# Fitting a minibinder to HisH, side chain by side chain

How does a small helical protein grip a surface that mixes charged lysines, greasy side chains and exposed backbone? Each needs a different partner, and any polar group that gets buried needs compensation for the water it loses. This is the problem posed by HisH, a subunit of imidazole glycerol phosphate synthase from Pseudomonadota.

Target sequence: MQVSVVDYGSGNLQSVKQALISASSAAGINADINVTDQPDAVAGADAVVLPGVGAFGDCMAGLEGIDGMRPALEEATTTRGRPFLGICVGMQLMAAHGNEGGYCAGLDWIDGGVDALTPDDPGLKIPHMGWNSLEMVENHPLWAGVEHGSAVYFLHSYAFTGSEKRLACTDYGGPVVAAIGYDNKVGLQFHPEKSQAVGQRILANWLNWKP

Starting minibinder, 94 residues: GWAERRRLEGQLDRALREAIAILGDQWEEENIELTDLLIQSHYKLQNGLFASEEDIREAIRIAREVTGILEAGRQPTWEQREGYMQALRDILAR

Modelled complex:
Amino acid sequence: MQVSVVDYGSGNLQSVKQALISASSAAGINADINVTDQPDAVAGADAVVLPGVGAFGDCMAGLEGIDGMRPALEEATTTRGRPFLGICVGMQLMAAHGNEGGYCAGLDWIDGGVDALTPDDPGLKIPHMGWNSLEMVENHPLWAGVEHGSAVYFLHSYAFTGSEKRLACTDYGGPVVAAIGYDNKVGLQFHPEKSQAVGQRILANWLNWKP
Amino acid sequence: GWAERRRLEGQLDRALREAIAILGDQWEEENIELTDLLIQSHYKLQNGLFASEEDIREAIRIAREVTGILEAGRQPTWEQREGYMQALRDILAR
């Protein structure tokens, strides 16, 4: 199983790679985890991970700056129907657009935008940083063996605000989307690679996922 | 007692948030394990699991020193990282 982690100049690439290696080993899956900036390796992959940290627009510029990468993502995920995982800003790029530092078009796979967090509690700091609950709103193979309310690690100032394709939420001065997805595509606002046993279980579930 | 521990926990929360944020923004591979230990320390804090006020004060010191080094445009030395990581491992094991 060839898993491509897209290197477009953003994301915790080594942490993501190590977490996927650990999860594949624990699940008994023979997976080759490849960090790559090569469109052909992404287009031909058996599964694709899009990480990302920092500003939405910087991540889109990094992705768009690799000639052929966006068509390669579409080939692997939409044409070939291979599993996709977006992590943190990588999840946010699945949206139609982001508003961090100004309007920027995203991959436009899921209707909705990415907007600044506005917690109803003025004592809550931005960014939303720390361990918070994973409140599942849809059944999904990703949640196998994961209890509702399990703690996962968040670090973000912006969130998906669309109403469609929500898989999980958390509470940070009101509801905040923690996961989105449909068909063979899922995105996580939290960092599974930093979420210890719960995160490792979610990554193993994704590696086993046959959408 | 309670008031002093609550105050120290508030200070640690701010210090951990600052250190983790700047490590994430200035990302260096050499700091992966240190960052993960600070994240685990944040879990311990959020669940009220620090064994002592002394451990809380030590975690505050580490988080502030890391932030100070990075804000000065420097990286922790290998010896500094190893010392911080070992102290955090000891705190987490308690």

All structures and changes in binding here come from prediction, not measurement. Residues belong to the binder unless labeled as the target's.

## Tyrosine 43 to methionine, glutamine 46 to serine

Mutating tyrosine 43 to methionine and glutamine 46 to serine is computed to be strongly unfavorable. Both original helix 2 residues rest against target Trp131, and Gln46 also hydrogen bonds to its backbone. The variant cannot be placed reliably, perhaps because that grip is gone, so the starting design stays.

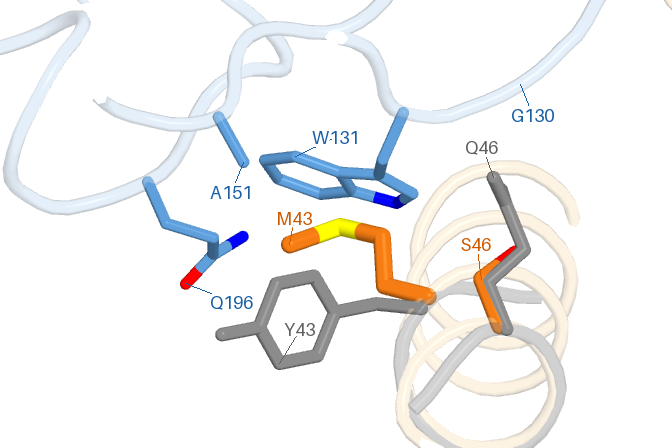
Tyrosine 43 to methionine and glutamine 46 to serine, overlaid on the earlier pose near target Gly130 and Trp131, with old side chains gray, new ones orange and target residues blue. Throughout, dashed lines are the polar contacts of just the one model drawn; the text goes by what most predictions agree on, which may be fewer bonds.

## Arginine 14 to aspartate

With arginine 14 changed to aspartate, the modelled interaction gets much stronger. Arg14, on helix 1, has no steady partner, whereas Asp14 forms a salt bridge with target Lys125, and neighboring Asp13 gains one too. Removing a positive charge near that lysine probably relieves repulsion. This becomes the best design so far.

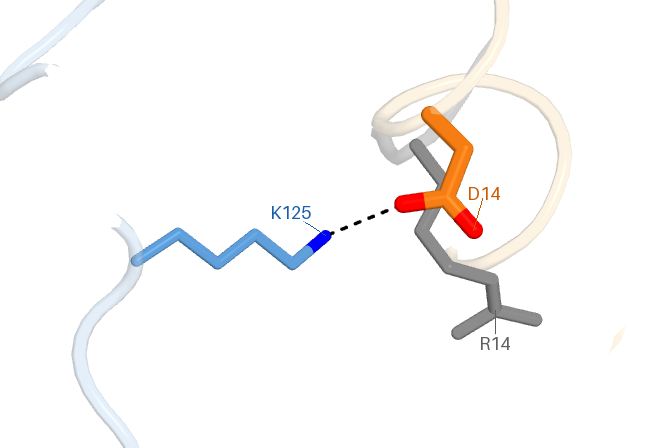
Arginine 14 to aspartate, beside target Lys125.

## Aspartate 13 to asparagine

Changing aspartate 13 to asparagine is expected to hurt. The amide is similar in size but neutral, and the salt bridge to target Lys125 disappears, suggesting that charge matters here. Asp13 stays.

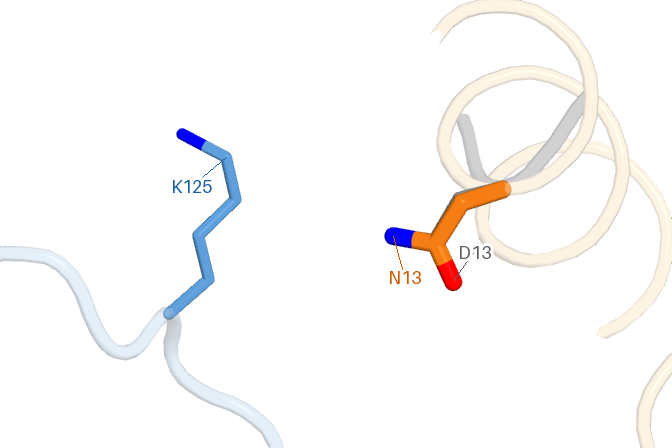
Aspartate 13 to asparagine, beside target Lys125.

## Arginine 17 to glutamine

The arginine 17 to glutamine variant underperforms badly in silico. From helix 1, Arg17 lies against target Lys125 and Met129 and hydrogen bonds to the target backbone at Pro127 and Met129. Glutamine keeps only the Met129 packing. Those bonds apparently outweigh the nearby like charge, and arginine remains.

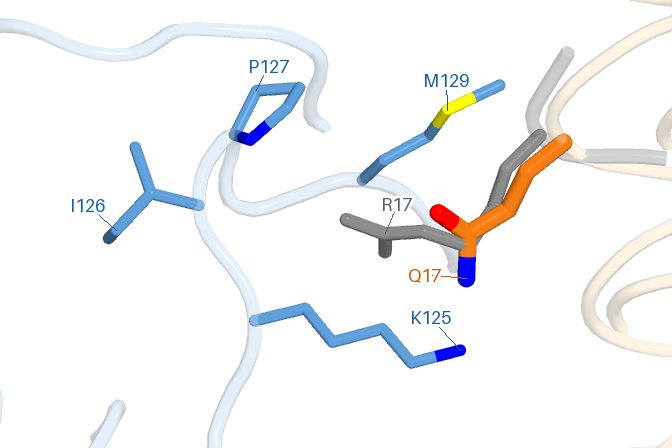
Arginine 17 to glutamine, with target Lys125, Pro127 and Met129.

## Tryptophan 27 to threonine, histidine 42 to tyrosine

Together, tryptophan 27 to threonine and histidine 42 to tyrosine leave predicted binding about the same. Loop position 27 loses touch with target Asn12 and Gln14, while position 42 on helix 2 trades a hydrogen bond to target Tyr153 for packing against target Met129 and Gly130. Losses and gains may cancel. Neither mutation is kept.

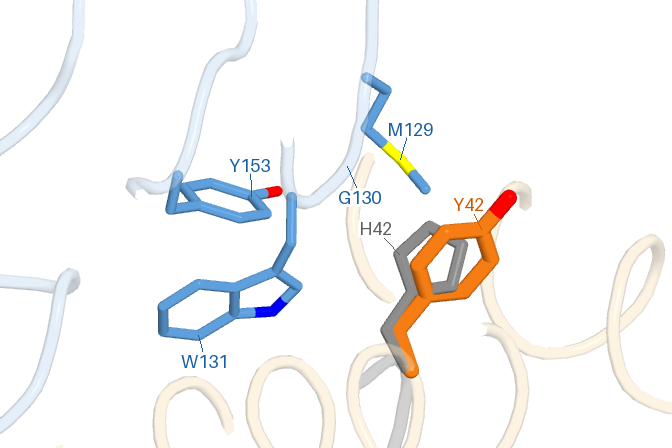
Histidine 42 to tyrosine, with target Met129, Gly130 and Tyr153.

## Threonine 35 to tyrosine, isoleucine 39 to serine

Combining threonine 35 to tyrosine with isoleucine 39 to serine makes the design far less likely to bind, by the model. On helix 2, Thr35 only grazes target Lys194, but Ile39 nestles among target Trp131, Tyr153 and Lys194. No dependable complex emerges, and the variant is dropped. Lost hydrophobic packing, added bulk or both could be responsible.

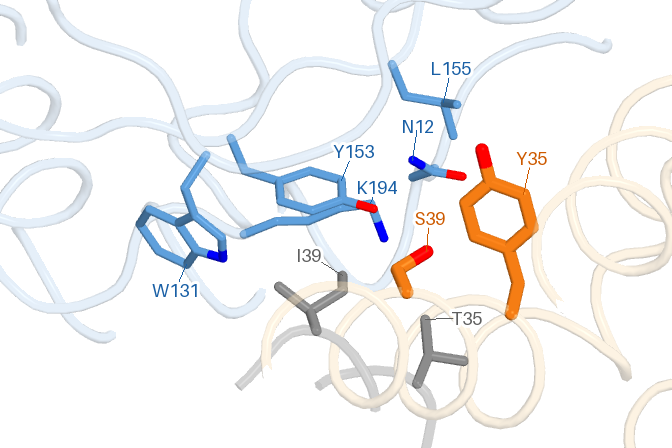
Threonine 35 to tyrosine and isoleucine 39 to serine, with target Trp131, Tyr153 and Lys194.

## Aspartate 25 to methionine, tryptophan 27 to aspartate

Pairing aspartate 25 to methionine with tryptophan 27 to aspartate is computed to be strongly favorable. Asp27 keeps the tryptophan's contacts and adds hydrogen bonds to the target backbone at Leu13, Gln14 and Ser15, plus the Ser15 side chain. A carboxylate plausibly suits the backbone NH groups of this helical stretch. Met25, on helix 1, brushes target Val53, where Asp25 has no partner. Their contributions are not separated, and both carry forward.

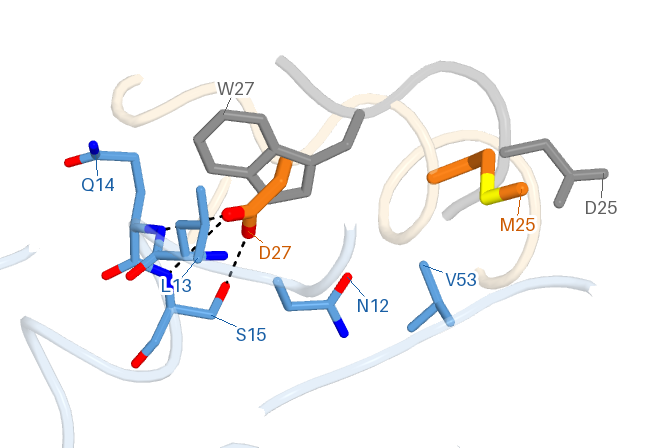
Aspartate 25 to methionine and tryptophan 27 to aspartate, with target Asn12 through Ser15 and Val53.

## Histidine 42 to glutamine

Histidine 42 to glutamine is neutral in silico. Glutamine reproduces both the hydrogen bond and the packing with target Tyr153, which may explain the tie despite some contacts slipping elsewhere. His42 stays.

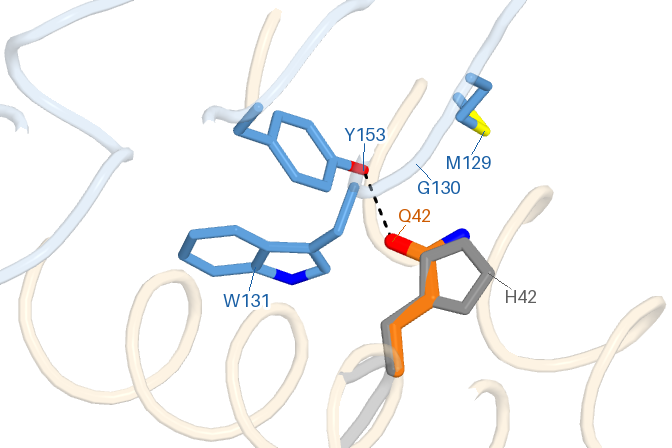
Histidine 42 to glutamine, with target Trp131 and Tyr153.

## Aspartate 14 to tyrosine, glutamine 40 to alanine

With aspartate 14 changed to tyrosine and glutamine 40 to alanine, the modelled interaction gets weaker. Position 14 loses its salt bridge to target Lys125, and on helix 2 the short alanine scarcely reaches target Gln196, which Gln40 leans on. This variant alone cannot apportion the cost, and it is set aside.

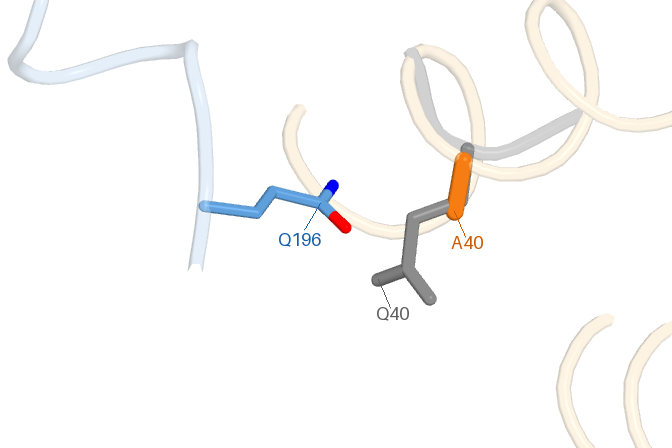
Glutamine 40 to alanine, beside target Gln196.

## Isoleucine 32 to leucine

Switching isoleucine 32 to leucine makes little computed difference. Both isomers reach from helix 2 to target Gln14, and leucine's extra contact with target Ser15 brings no evident benefit. Ile32 is retained.

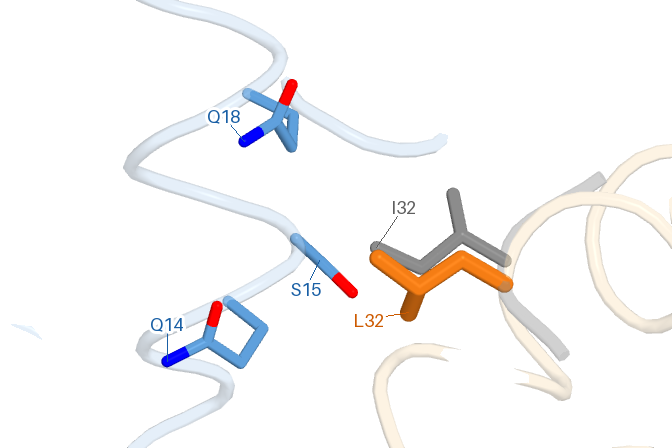
Isoleucine 32 to leucine, with target Gln14 and Ser15.

## Isoleucine 20 to phenylalanine, aspartate 27 to proline

Isoleucine 20 to phenylalanine plus aspartate 27 to proline is expected to hurt greatly. On helix 1, Phe20 holds target Met129 but loses target Tyr153. Proline's side chain cannot accept hydrogen bonds, and those made by Asp27 vanish. That is a likely cost, though the bulkier Phe20 may contribute. Both are discarded.

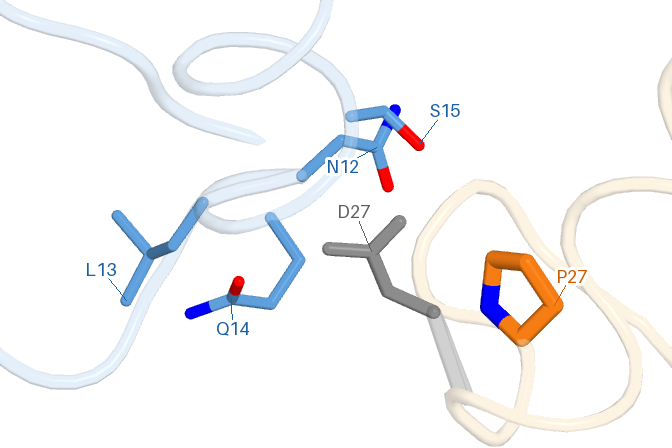
Aspartate 27 to proline, with target Asn12 through Ser15.

## Glycine 24 to methionine

The glycine 24 to methionine variant outperforms the best design so far in silico. Glycine hardly meets the target, while methionine extends from helix 1 onto target Leu155, His191 and Lys194, probably filling unused space. Met25 also settles against target Val53, and Asp36 gains a salt bridge to target Lys194. Met24 carries forward.

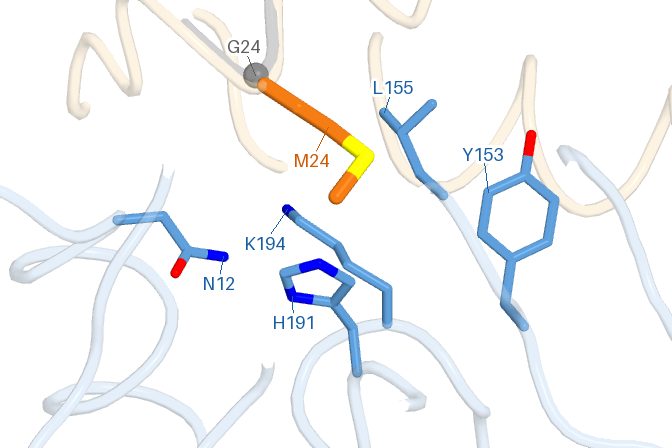
Glycine 24 to methionine, with target Leu155, His191 and Lys194.

## Aspartate 36 to tyrosine, tyrosine 43 to serine

Mutating aspartate 36 to tyrosine and tyrosine 43 to serine makes the modelled interaction much weaker. Helix 2 loses its salt bridge to target Lys194, and Ser43 only skims target Trp131, against which tyrosine packs. Arg17 and Ile20 lose contacts too. Both variants that replace Tyr43 fare poorly, hinting that its ring matters, but neither isolates it. The pair is dropped.

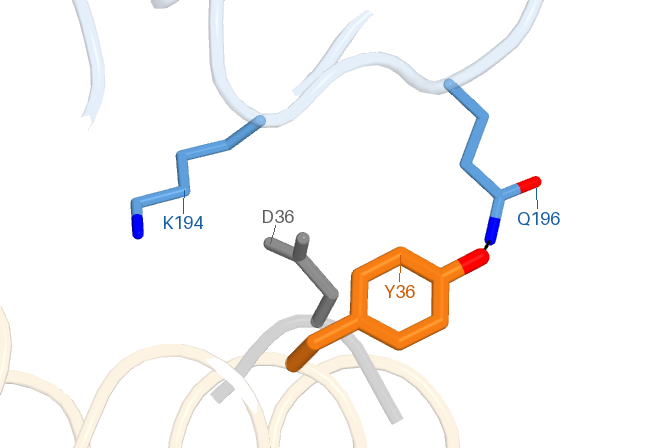
Aspartate 36 to tyrosine, with target Lys194 and Gln196.

## Aspartate 14 to tyrosine

On its own, aspartate 14 to tyrosine leaves the design about as likely to bind, by the model. Its salt bridge to target Lys125 goes, so the earlier gain here probably comes mostly from removing arginine. The result also points to Ala40 as the costly half of the earlier pair, although that variant lacks Met24. Asp14 stays.

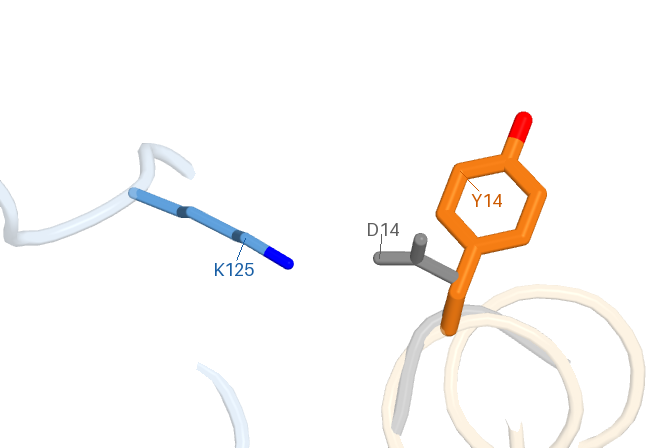
Aspartate 14 to tyrosine, beside target Lys125.

## Glutamate 29 to arginine

Glutamate 29 to arginine is computed to be neutral. Either side chain makes only glancing contact from helix 2 with target Gln14, so the position seems too peripheral for charge to matter. Glu29 remains.

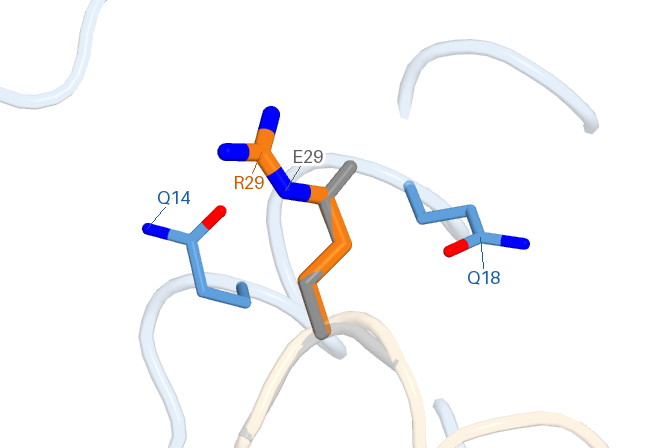
Glutamate 29 to arginine, with target Gln14 and Gln18.

## Aspartate 36 to asparagine

Changing aspartate 36 to asparagine is expected to neither help nor hurt. The salt bridge to target Lys194 becomes a hydrogen bond, which appears sufficient. Asp36 is retained.

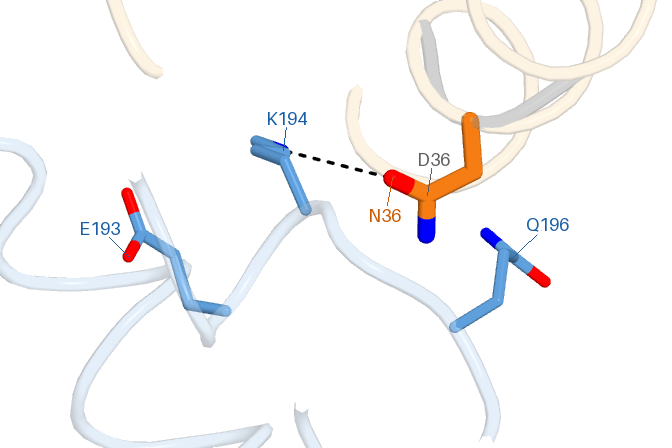
Aspartate 36 to asparagine, with target Lys194 and Gln196.

## Isoleucine 39 to valine

After mutation of isoleucine 39 to valine, the modelled interaction holds steady. The smaller side chain loses target Lys194 but keeps the packing with target Trp131 and Tyr153, along with the backbone hydrogen bond to that tryptophan. These are probably the important contacts. Ile39 stays.

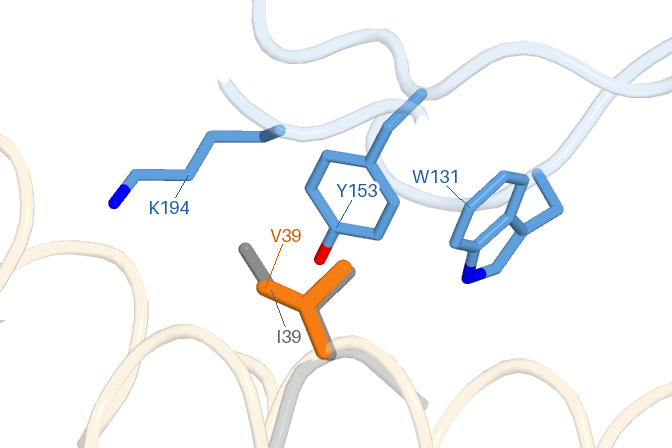
Isoleucine 39 to valine, with target Trp131, Tyr153 and Lys194.

## What HisH wants from a binder

The best design overall carries arginine 14 to aspartate, glycine 24 to methionine, aspartate 25 to methionine and tryptophan 27 to aspartate. It far outperforms the start in silico, and its interface is predicted with confidence.

Final sequence: GWAERRRLEGQLDDALREAIAILMMQDEEENIELTDLLIQSHYKLQNGLFASEEDIREAIRIAREVTGILEAGRQPTWEQREGYMQALRDILAR

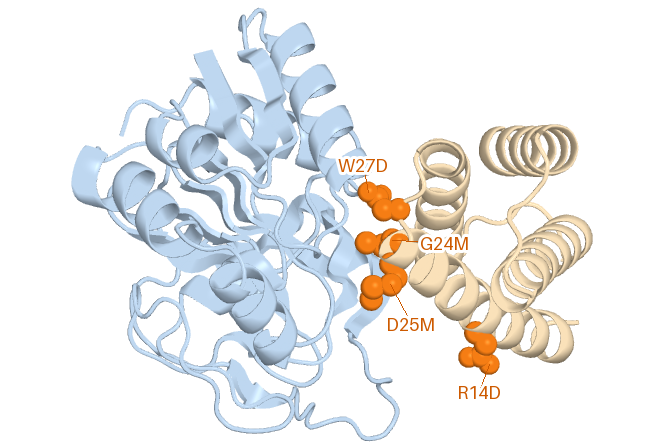
The final complex, with the target pale blue, the binder pale orange and side chains that differ from the start as orange spheres.

On helix 1, the predictions favor a negative charge at position 13 facing target Lys125, an arginine at 17 to bond with the target backbone, and a long hydrophobic side chain at 24. In the loop they favor a small hydrogen bond acceptor, Asp27, tested alongside Met25.

On helix 2, they favor covering target Trp131 and Tyr153 with a branched hydrophobic residue at 39, supported by Tyr43 and Gln46, and keeping Gln40 against target Gln196, though this evidence comes largely from paired mutations. Positions 29, 32, 36 and 42 each tolerate a substitution.

The changes to avoid, by the model, are putting arginine at 14, removing side chains that hydrogen bond to the target backbone, and shrinking those around target Trp131 to serine.